# Designing an antibody Fv against an Enterococcus DUF1801 domain-containing protein

Target sequence: MYLHADNIDEYIELSYDSELLRKVIQIISSCFPKESPRYFDNGRTFSGIAFGKNPIPTADYEEAGLINIASQKSNISIYFYQFVNGENVFDDYVSRFPKSSVGKGCLRIKNVDFLEKHNEALASAIQSLDK

Starting Fv, with heavy (HC) and light (LC) chains each numbered sequentially: VH: EVKLEESGGGLVQPGGSMKLSCVASGFTYNRYATNWVRQSPEKGLEWVAEIFYRGGKWGTHYAESVKGRFTISRDDSKSSVYLQMNNLRPEDTGIYYCTRNGNEGMEYWGQGTLVTVSA VL: DIVLTQSPASLAVSLGQRATISCRASESLEGQLPDGMNWFQQKPGQPPKLLIYSASELASGVPARFSGSGSGTDFSLNIHPMEEDDIAMYFCQQILGSTITFGGGTKLEIK

The predicted pose of the binder on its target:
């Protein structure tokens, strides 16, 4: 989903759940100690919060991160942008989450209770990335 | 209420030119991407051109079939997007829709304006 | 350009039953997250209406009987249960980089 914002603080305020998004950012930030999260907006199809560097940049995603967080209508989505032999690295972790909460390179987080239950699995998936 | 209103269609001879207008009202944010999409019985829905805002600048994309002949542009003071069409061909005949992105994609569509390119 | 092939071109479904419309992309849409596969409904004399975005996300105001699925090259739109209001043309659409393309459309009717 595309939400326009001028900066990261405004994006959080416009998000599905600001408290949840702040907690997600904090967990991911602990795995990227040398980088600040940044707002990313491709002007067309995607806006979100980016961490790290996209290893496979294309025109629309040149400024995207290794991890990208987007607010959806009813969840906070985390997109994992690292591939080994054409397979998304997150695919090794999908079995640690409810089937309804995962997609191709994507984890969907509905609420704080979900985040608390799956915090360790999420941290493991993020730690596995080649930063 | 969000509205898009196309105008400027009509009958034109092959090789001619025409300029379409799309006036937007009711939007709280005016930097969403805007697209022209045309429709004909032969080709169905066909994307034509896009204008979008990225990195502090307005960019454009064009379908290969219209590159070099069509130009999408905008005027904020009139809340309008335009499509300048030059060297028109019979294959350009169709209903031209102006569509603006919202949070979910091409959410907002005008009613369309008919362009007929015929001798 | 990515070619989208919809099938079937025409489909008749009994009220209350399931309608399934397929869209196949000439190239994989994977690796650009989220997927840029969208679905539109169009009734006679009206512009297209967005139904599904990002392959599986239901657009605002669209009934829950609509759903989308798929990834890579193979995508589907499902309507269950089929209602009279669902008689329309349906189009898939992809957005990848600087190109946007639509499928050829599927006419959905009551059987």
């Amino acid at each position: 989903m595309y939400l326009h914002a001028d900066n990261i603080d405004e994006y959080i305020e416009l998000s599905y759940d600001s408290e949840l998004l702040r907690k997600v950012i904090q967990i991911i930030s602990s795995c990227f100690p040398k980088e600040s999260p940044r707002y990313f907006d491709n002007g067309r199809t995607f806006s979100g919060i980016a961490f790290g560097k996209n290893p496979i940049p294309t025109a629309d995603y040149e400024e995207a991160g290794l991890i990208n967080i987007a607010s959806q209508k009813s969840n906070i989505s985390i997109y994992f942008y690292q591939f080994v032999n054409g397979e998304n690295v997150f695919d090794d972790y999908v079995s640690r989450f409810p089937k309804s909460s995962v997609g191709k390179g994507c984890l969907r987080i509905k609420n704080v209770d979900f985040l608390e239950k799956h915090n360790e699995a999420l941290a493991s998936a993020i730690q596995s990335l080649d930063k | 209420e969000v509205k898009l209103e196309e105008s400027g269609g009509g009958l034109v001879q092959p090789g001619g030119s025409m300029k379409l207008s799309c006036v937007a009202s009711g939007f709280t944010y005016n930097r969403y991407a805007t697209n022209w999409v045309r429709q004909s019985p032969e080709k169905g829905l066909e994307w034509v051109a896009e204008i979008f805002y990225r990195g502090g600048k307005w960019g454009t994309h064009y379908a290969e079939s219209v590159k070099g002949r069509f130009t999408i542009s905008r005027d904020d003071s009139k809340s309008s997007v335009y499509l300048q069409m030059n060297n028109l061909r019979p294959e350009d005949t169709g209903i031209y829709y102006c569509t603006r992105n919202g949070n979910e994609g091409m959410e907002y569509w005008g009613q369309g304006t008919l362009v007929t390119v015929s001798a | 350009d990515i070619v989208l092939t919809q099938s079937p071109a025409s489909l008749a479904v009994s009220l209350g039953q399931r309608a399934t419309i397929s869209c196949r992309a000439s190239e994989s849409l994977e690796g650009q997250l989220p997927d840029g596969m969208n679905w539109f409904q169009q009734k006679p004399g009206q512009p297209p209406k967005l139904l599904i975005y990002s392959a599986s996300e239901l657009a605002s105001g669209v009934p829950a009987r609509f759903s989308g699925s798929g990834s890579g090259t193979d995508f589907s739109l499902n309507i269950h249960p089929m209602e009279e209001d669902d008689i329309a043309m349906y189009f898939c659409q992809q957005i990848l980089g600087s190109t946007i393309t639509f499928g050829g459309g599927t006419k959905l009717e009551i059987k």

Nothing here is measured: every structure and every effect on binding is a model's prediction.

## 1. HC Asn103Phe and LC Ser60Trp

After these edits, does predicted binding go down?

Result: Yes, it goes down. In CDR-H3, HC Phe103 keeps the asparagine's contacts with target Met1 and Tyr2 and adds Leu3, Gln72 and Lys73. LC position 60 only grazes target Lys73 either way, and LC Glu30 stops packing against target Lys104. The extra bulk brings no reward, though neither edit can be blamed alone.

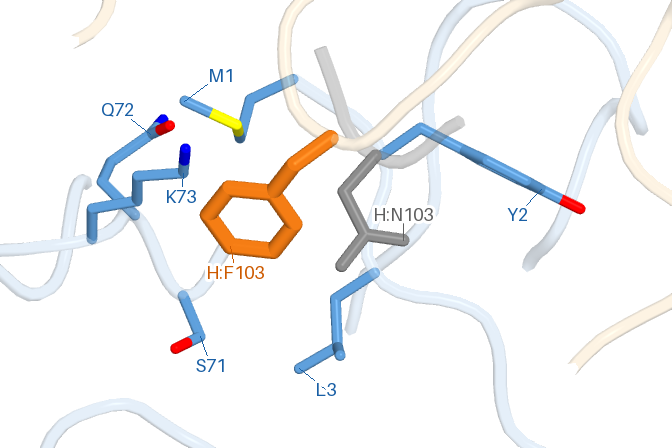
HC Asn103Phe beside target Met1, Tyr2, Leu3 and Lys73, with the old side chain gray, the new one orange and target residues blue. Throughout, dashed lines are the polar contacts of just the one model drawn; the text counts only contacts that most of the models share.

## 2. LC Leu29Phe

Is this candidate predicted to bind worse than the best design so far?

Result: No, better, and it is carried forward. The CDR-L1 leucine has no lasting contact, whereas phenylalanine reaches target Thr58. Neighboring LC Glu30 trades its salt bridge with target Lys104 for packing against Phe83, and LC Leu33 loses a hydrogen bond to target Tyr61. The ring may help by resettling the loop.

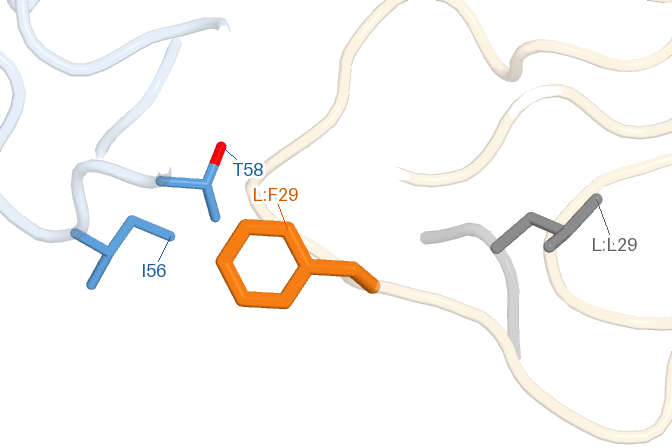
LC Leu29Phe near target Ile56 and Thr58, with the old binder overlaid on the new pose.

## 3. LC Phe29Ile and LC Glu30Ser

Briefly: what does this pair do to predicted binding?

Result: It impairs it. LC Phe29 rests on target Thr58, and LC Glu30 on target Phe83 and Gly86; their smaller replacements hold on to nothing. New hydrogen bonds from LC Gln32 to target Asn54 and Ile56 apparently do not compensate.

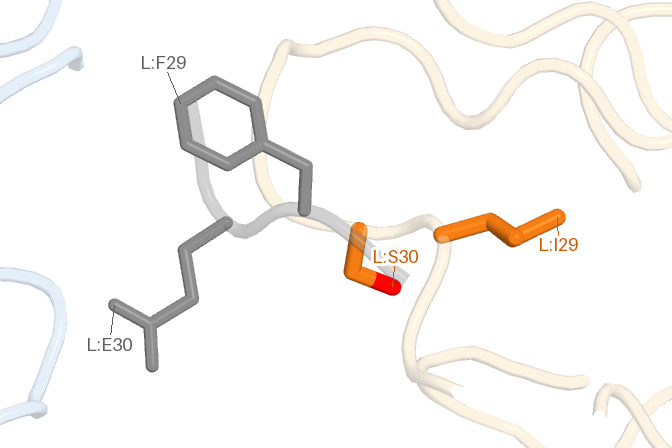
LC Phe29Ile and Glu30Ser, with the old binder overlaid on the new pose and no target residue near enough to draw.

## 4. HC Arg54Lys

Does modelled binding fall after this edit?

Result: No, it stays about level, so arginine remains. In CDR-H2, HC Arg54 hydrogen-bonds to the backbone of target Asn42 and Ala59 and forms a salt bridge with Asp60. Lysine gives up those bonds but still touches Asn42 and pairs with target Glu62. Either positive side chain seems to suit this acidic loop.

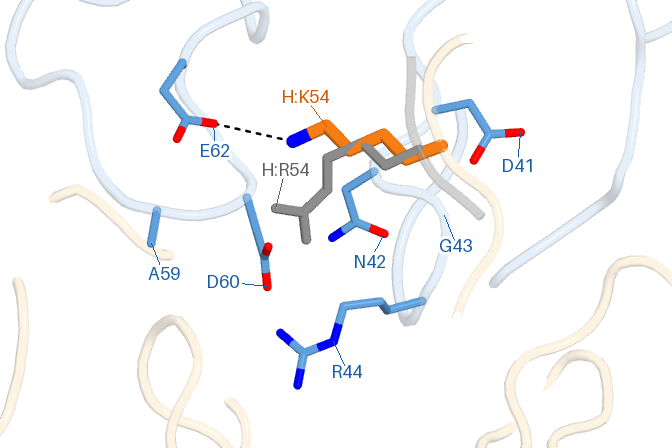
HC Arg54Lys among target Asn42, Ala59, Asp60 and Glu62.

## 5. LC Glu30Lys

Is this candidate expected to bind more weakly than the best design so far?

Result: No, they are comparable, and the edit is set aside. Glutamate lies against target Phe83 and Gly86, while lysine merely brushes Ile56. LC Phe29 also leaves target Thr58, so neither these contacts nor the charge at position 30 appears essential.

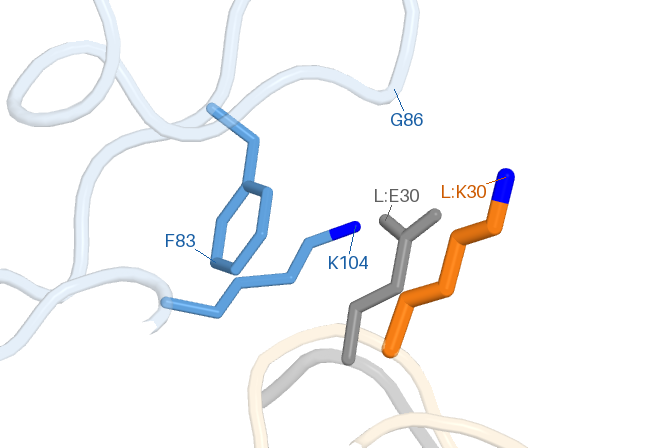
LC Glu30Lys with target Phe83, Gly86 and Lys104.

## 6. LC Gln32Asp and LC Leu58Gln

What is the predicted effect of these two edits?

Result: Essentially none, and neither is kept. LC Asp32 still packs against target Tyr61 and adds a hydrogen bond to Thr58. LC position 58 bonds to target Lys73 through its backbone, which either residue can do. Losing the salt bridge between HC Arg54 and target Asp60 may offset any gain.

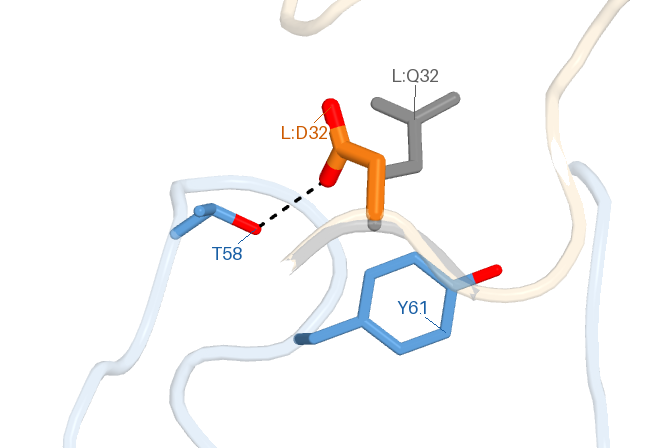
LC Gln32Asp beside target Thr58 and Tyr61.

## 7. LC Pro34Val

After this edit, does computed binding drop?

Result: No, it rises, and valine is carried forward. Both residues sit against target Phe46 and Tyr79, but valine adds a backbone hydrogen bond to Tyr61. Unlike proline, it has a backbone NH, so it plausibly gains a bond while preserving the hydrophobic fit. HC Arg31 and Tyr53 also gain contact with target His4, while HC Phe52 and His61 leave target Arg44.

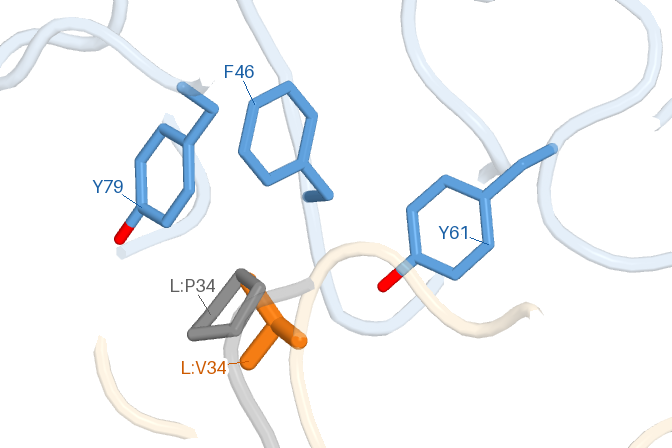
LC Pro34Val with target Phe46, Tyr61 and Tyr79.

## 8. HC Tyr32Ala and LC Gly97Tyr

Is this candidate's predicted binding worse than that of the best design so far?

Result: Yes, worse. In CDR-H1, HC Tyr32 packs against target Tyr2 and His4 and hydrogen-bonds to the His4 backbone; alanine hardly reaches His4. In CDR-L3, LC Tyr97 keeps glycine's backbone bonds to target Arg44 and Asp60 and adds contact with Ala59. The lost ring is the likelier cause, but it is not tested alone.

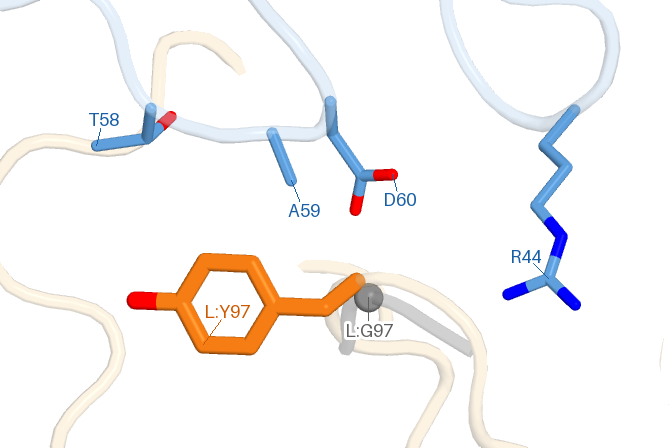
LC Gly97Tyr near target Arg44, Ala59 and Asp60.

## 9. HC Glu104Asp and LC Asp35Leu

In short, what happens to modelled binding?

Result: It is greatly impaired. HC Asp104 preserves glutamate's salt bridge to target Lys73. LC Asp35, however, pairs with target Lys104, and uncharged leucine finds no partner. Several HC contacts with target Tyr2 and His4 also disappear. The broken charge pair is a plausible cause, though the shorter HC side chain may contribute.

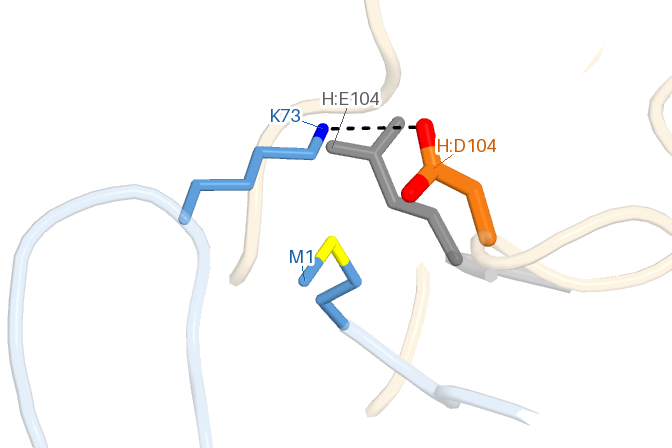
HC Glu104Asp with target Met1 and Lys73.

## 10. LC Asp35Tyr

Does this edit lower predicted binding?

Result: Yes, it does. Tyrosine loses both the salt bridge and the packing with target Lys104, and the bridge between LC Glu57 and target Arg108 goes too. This single edit strengthens the inference that LC position 35 needs a negative charge.

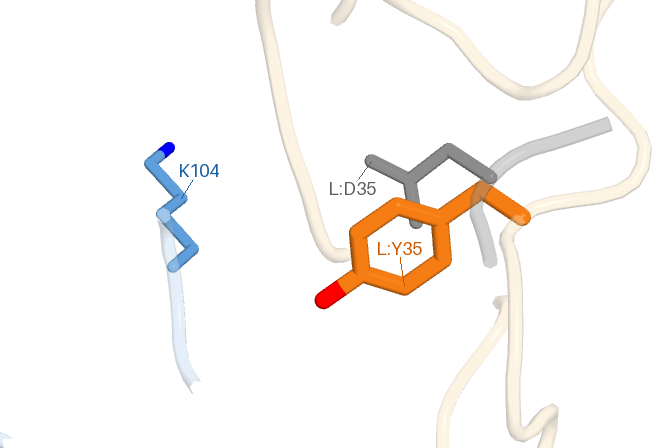
LC Asp35Tyr and target Lys104.

## 11. HC Tyr53Ile and HC Arg54Asn

Does the model place this candidate below the best design so far?

Result: Yes, far below in predicted binding. HC Tyr53 leans on target His4, which isoleucine only skims. HC Asn54 loses arginine's contacts with target Asn42 and Ala59. CDR-H2 gives up a ring and a charge at once, so their shares cannot be separated.

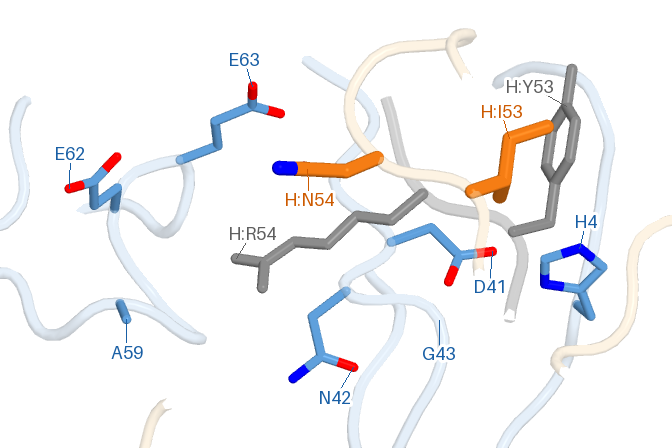
HC Tyr53Ile and Arg54Asn near target His4, Asn42 and Ala59.

## 12. HC Arg54Glu

Briefly: how does predicted binding respond?

Result: It suffers badly. Glutamate still touches target Asn42 but loses the bond to the Ala59 backbone, and HC contacts with target Tyr2 and His4 fall away. Repulsion from target Asp60, Glu62 and Glu63 is a likely reason, consistent with lysine being tolerated here.

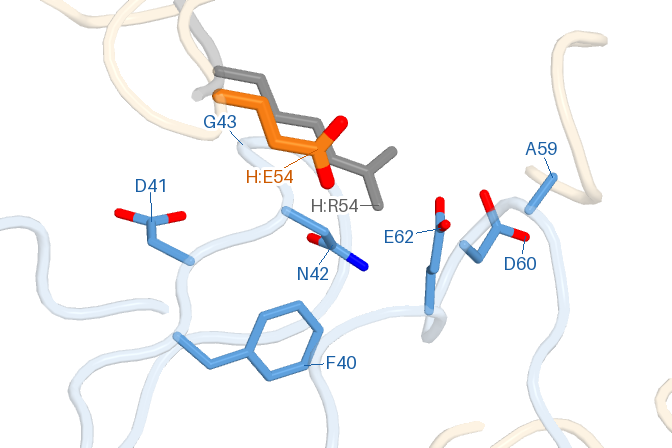
HC Arg54Glu among target Asn42, Ala59, Asp60 and Glu62.

## 13. HC Arg31Lys and LC Gly36Asn

With these edits, does expected binding decline?

Result: No, it goes up, and both are carried forward. HC Lys31 repeats arginine's packing against target His4 and salt bridge with Asp6. LC Asn36, where glycine has no stable contact, rests on target Thr45 and hydrogen-bonds to Thr45 and Tyr61, whose hydroxyls suit an amide. HC Phe52 and His61 also regain target Arg44. The contacts point toward asparagine, but neither edit is tested alone.

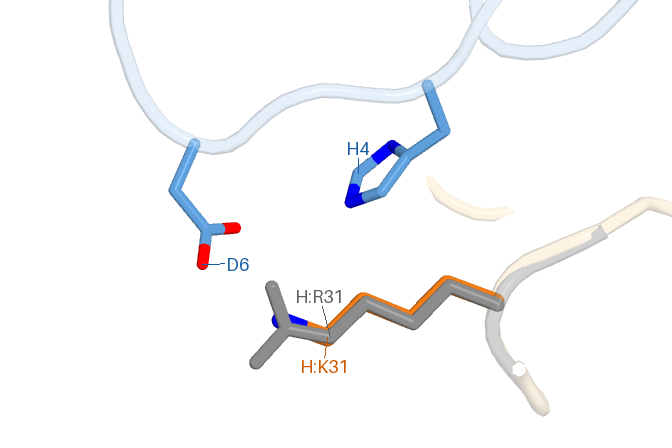
HC Arg31Lys with target His4 and Asp6.

## 14. LC Ile100Met

Is this candidate a weaker predicted binder than the best design so far?

Result: No, they are comparable, and isoleucine stays. Both CDR-L3 side chains only graze target Arg44, so a hydrophobic swap probably has little to change.

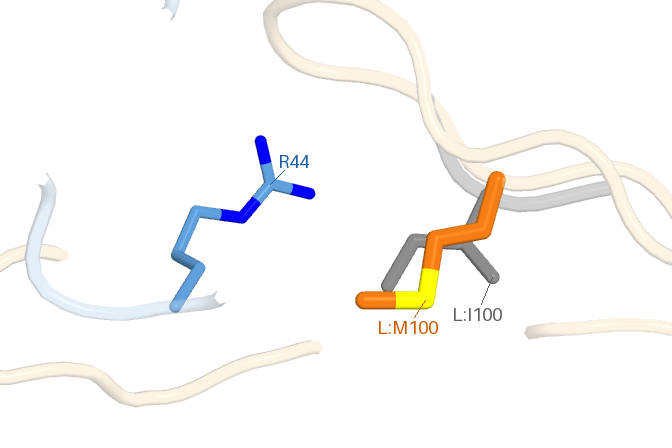
LC Ile100Met near target Arg44.

## 15. LC Val34Ala

What does this edit do to computed binding?

Result: It impairs it. Alanine loses valine's packing against target Phe46 and Tyr79 and its backbone bond to Tyr61, while LC Gln32 releases target Thr58. Alanine has a backbone NH too, so the side chain is probably needed to seat the loop.

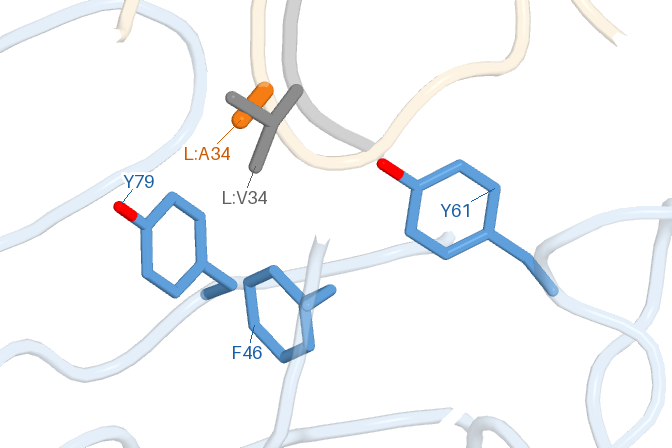
LC Val34Ala with target Phe46, Tyr61 and Tyr79.

## 16. HC Tyr29Ser and HC Asn103His

After this pair, does predicted binding go down?

Result: No, it holds about level, and neither edit is kept. HC Ser29 gives up most of tyrosine's contact with target His4. HC His103 retains the backbone bond to target Tyr2, adds one to Met1, and now packs against Leu3 and Lys73. A loss and a gain may cancel, or both may be minor.

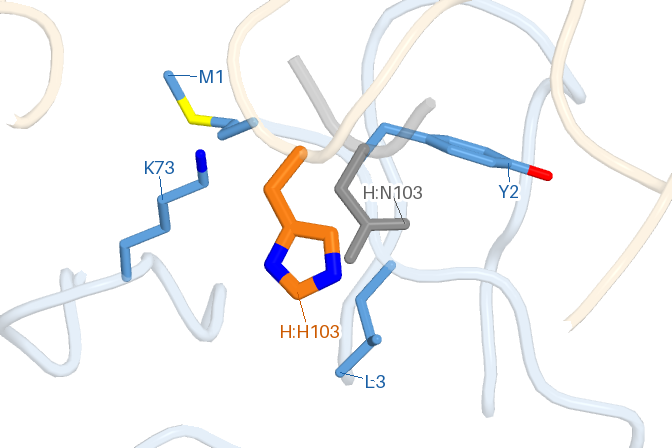
HC Asn103His beside target Met1, Tyr2, Leu3 and Lys73.

## 17. HC Tyr32Ile and LC Val34Phe

Is this candidate expected to bind worse than the best design so far?

Result: Yes, worse. HC Ile32 loses tyrosine's hold on target Tyr2 and His4. LC Phe34 still meets target Phe46 and Tyr79 but lacks valine's backbone bond to Tyr61, perhaps because the larger ring shifts the loop. Either loss could be responsible.

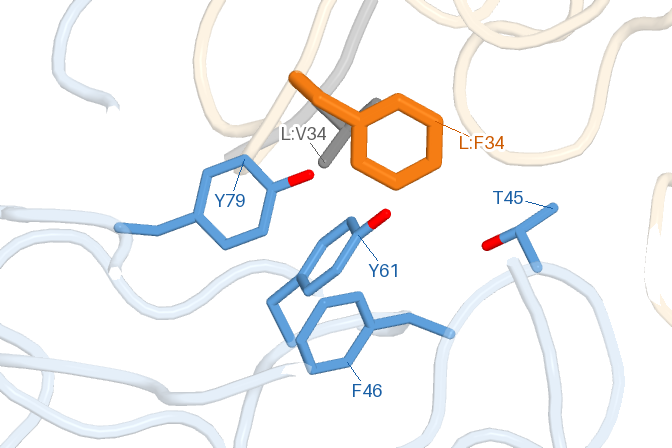
LC Val34Phe among target Thr45, Phe46, Tyr61 and Tyr79.

## What does this target want from a binder?

The best design overall is candidate 13, carrying HC Arg31Lys and LC Leu29Phe, Pro34Val and Gly36Asn. It is predicted to bind far better than the start, with a confidently modelled interface.

Final sequence: VH: EVKLEESGGGLVQPGGSMKLSCVASGFTYNKYATNWVRQSPEKGLEWVAEIFYRGGKWGTHYAESVKGRFTISRDDSKSSVYLQMNNLRPEDTGIYYCTRNGNEGMEYWGQGTLVTVSA VL: DIVLTQSPASLAVSLGQRATISCRASESFEGQLVDNMNWFQQKPGQPPKLLIYSASELASGVPARFSGSGSGTDFSLNIHPMEEDDIAMYFCQQILGSTITFGGGTKLEIK

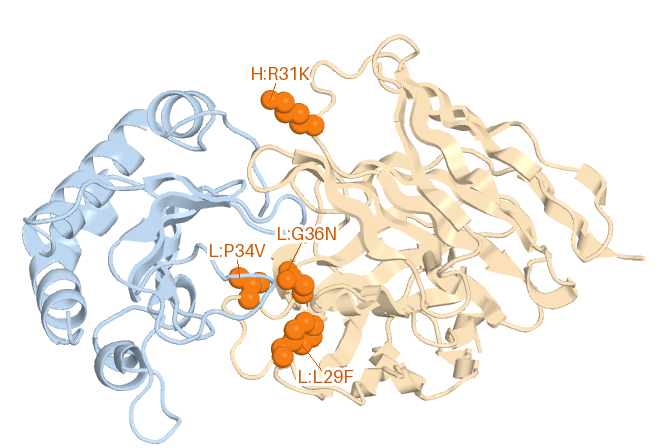
The final complex, with the target pale blue, the binder pale orange and side chains that differ from the start as orange spheres.

In CDR-L1, the predictions favor hydrophobic residues against the target's aromatic patch of Phe46, Tyr61, Tyr79 and Tyr81: LC Leu33 and a medium-sized Val34, with Asn36 supplying hydrogen bonds alongside. LC Phe29 is also favored, although it has no steady contact in the final model to explain why.

They favor matched charges, most clearly an acid at LC position 35 for target Lys104 and a base at HC position 54 for the acidic loop around target Asp60 to Glu63. The final model also pairs HC Lys31, Glu50 and Glu104 with target Asp6, Arg44 and Lys73, respectively, and LC Glu57 with target Arg108. Near target Tyr2 and His4, the predictions lean toward keeping HC Tyr32 and Tyr53, though these are only replaced alongside other edits.

LC positions 30 and 100 appear tolerant. What the predictions discourage is shrinking LC Val34, removing the charge of LC Asp35, or placing an acid at HC position 54.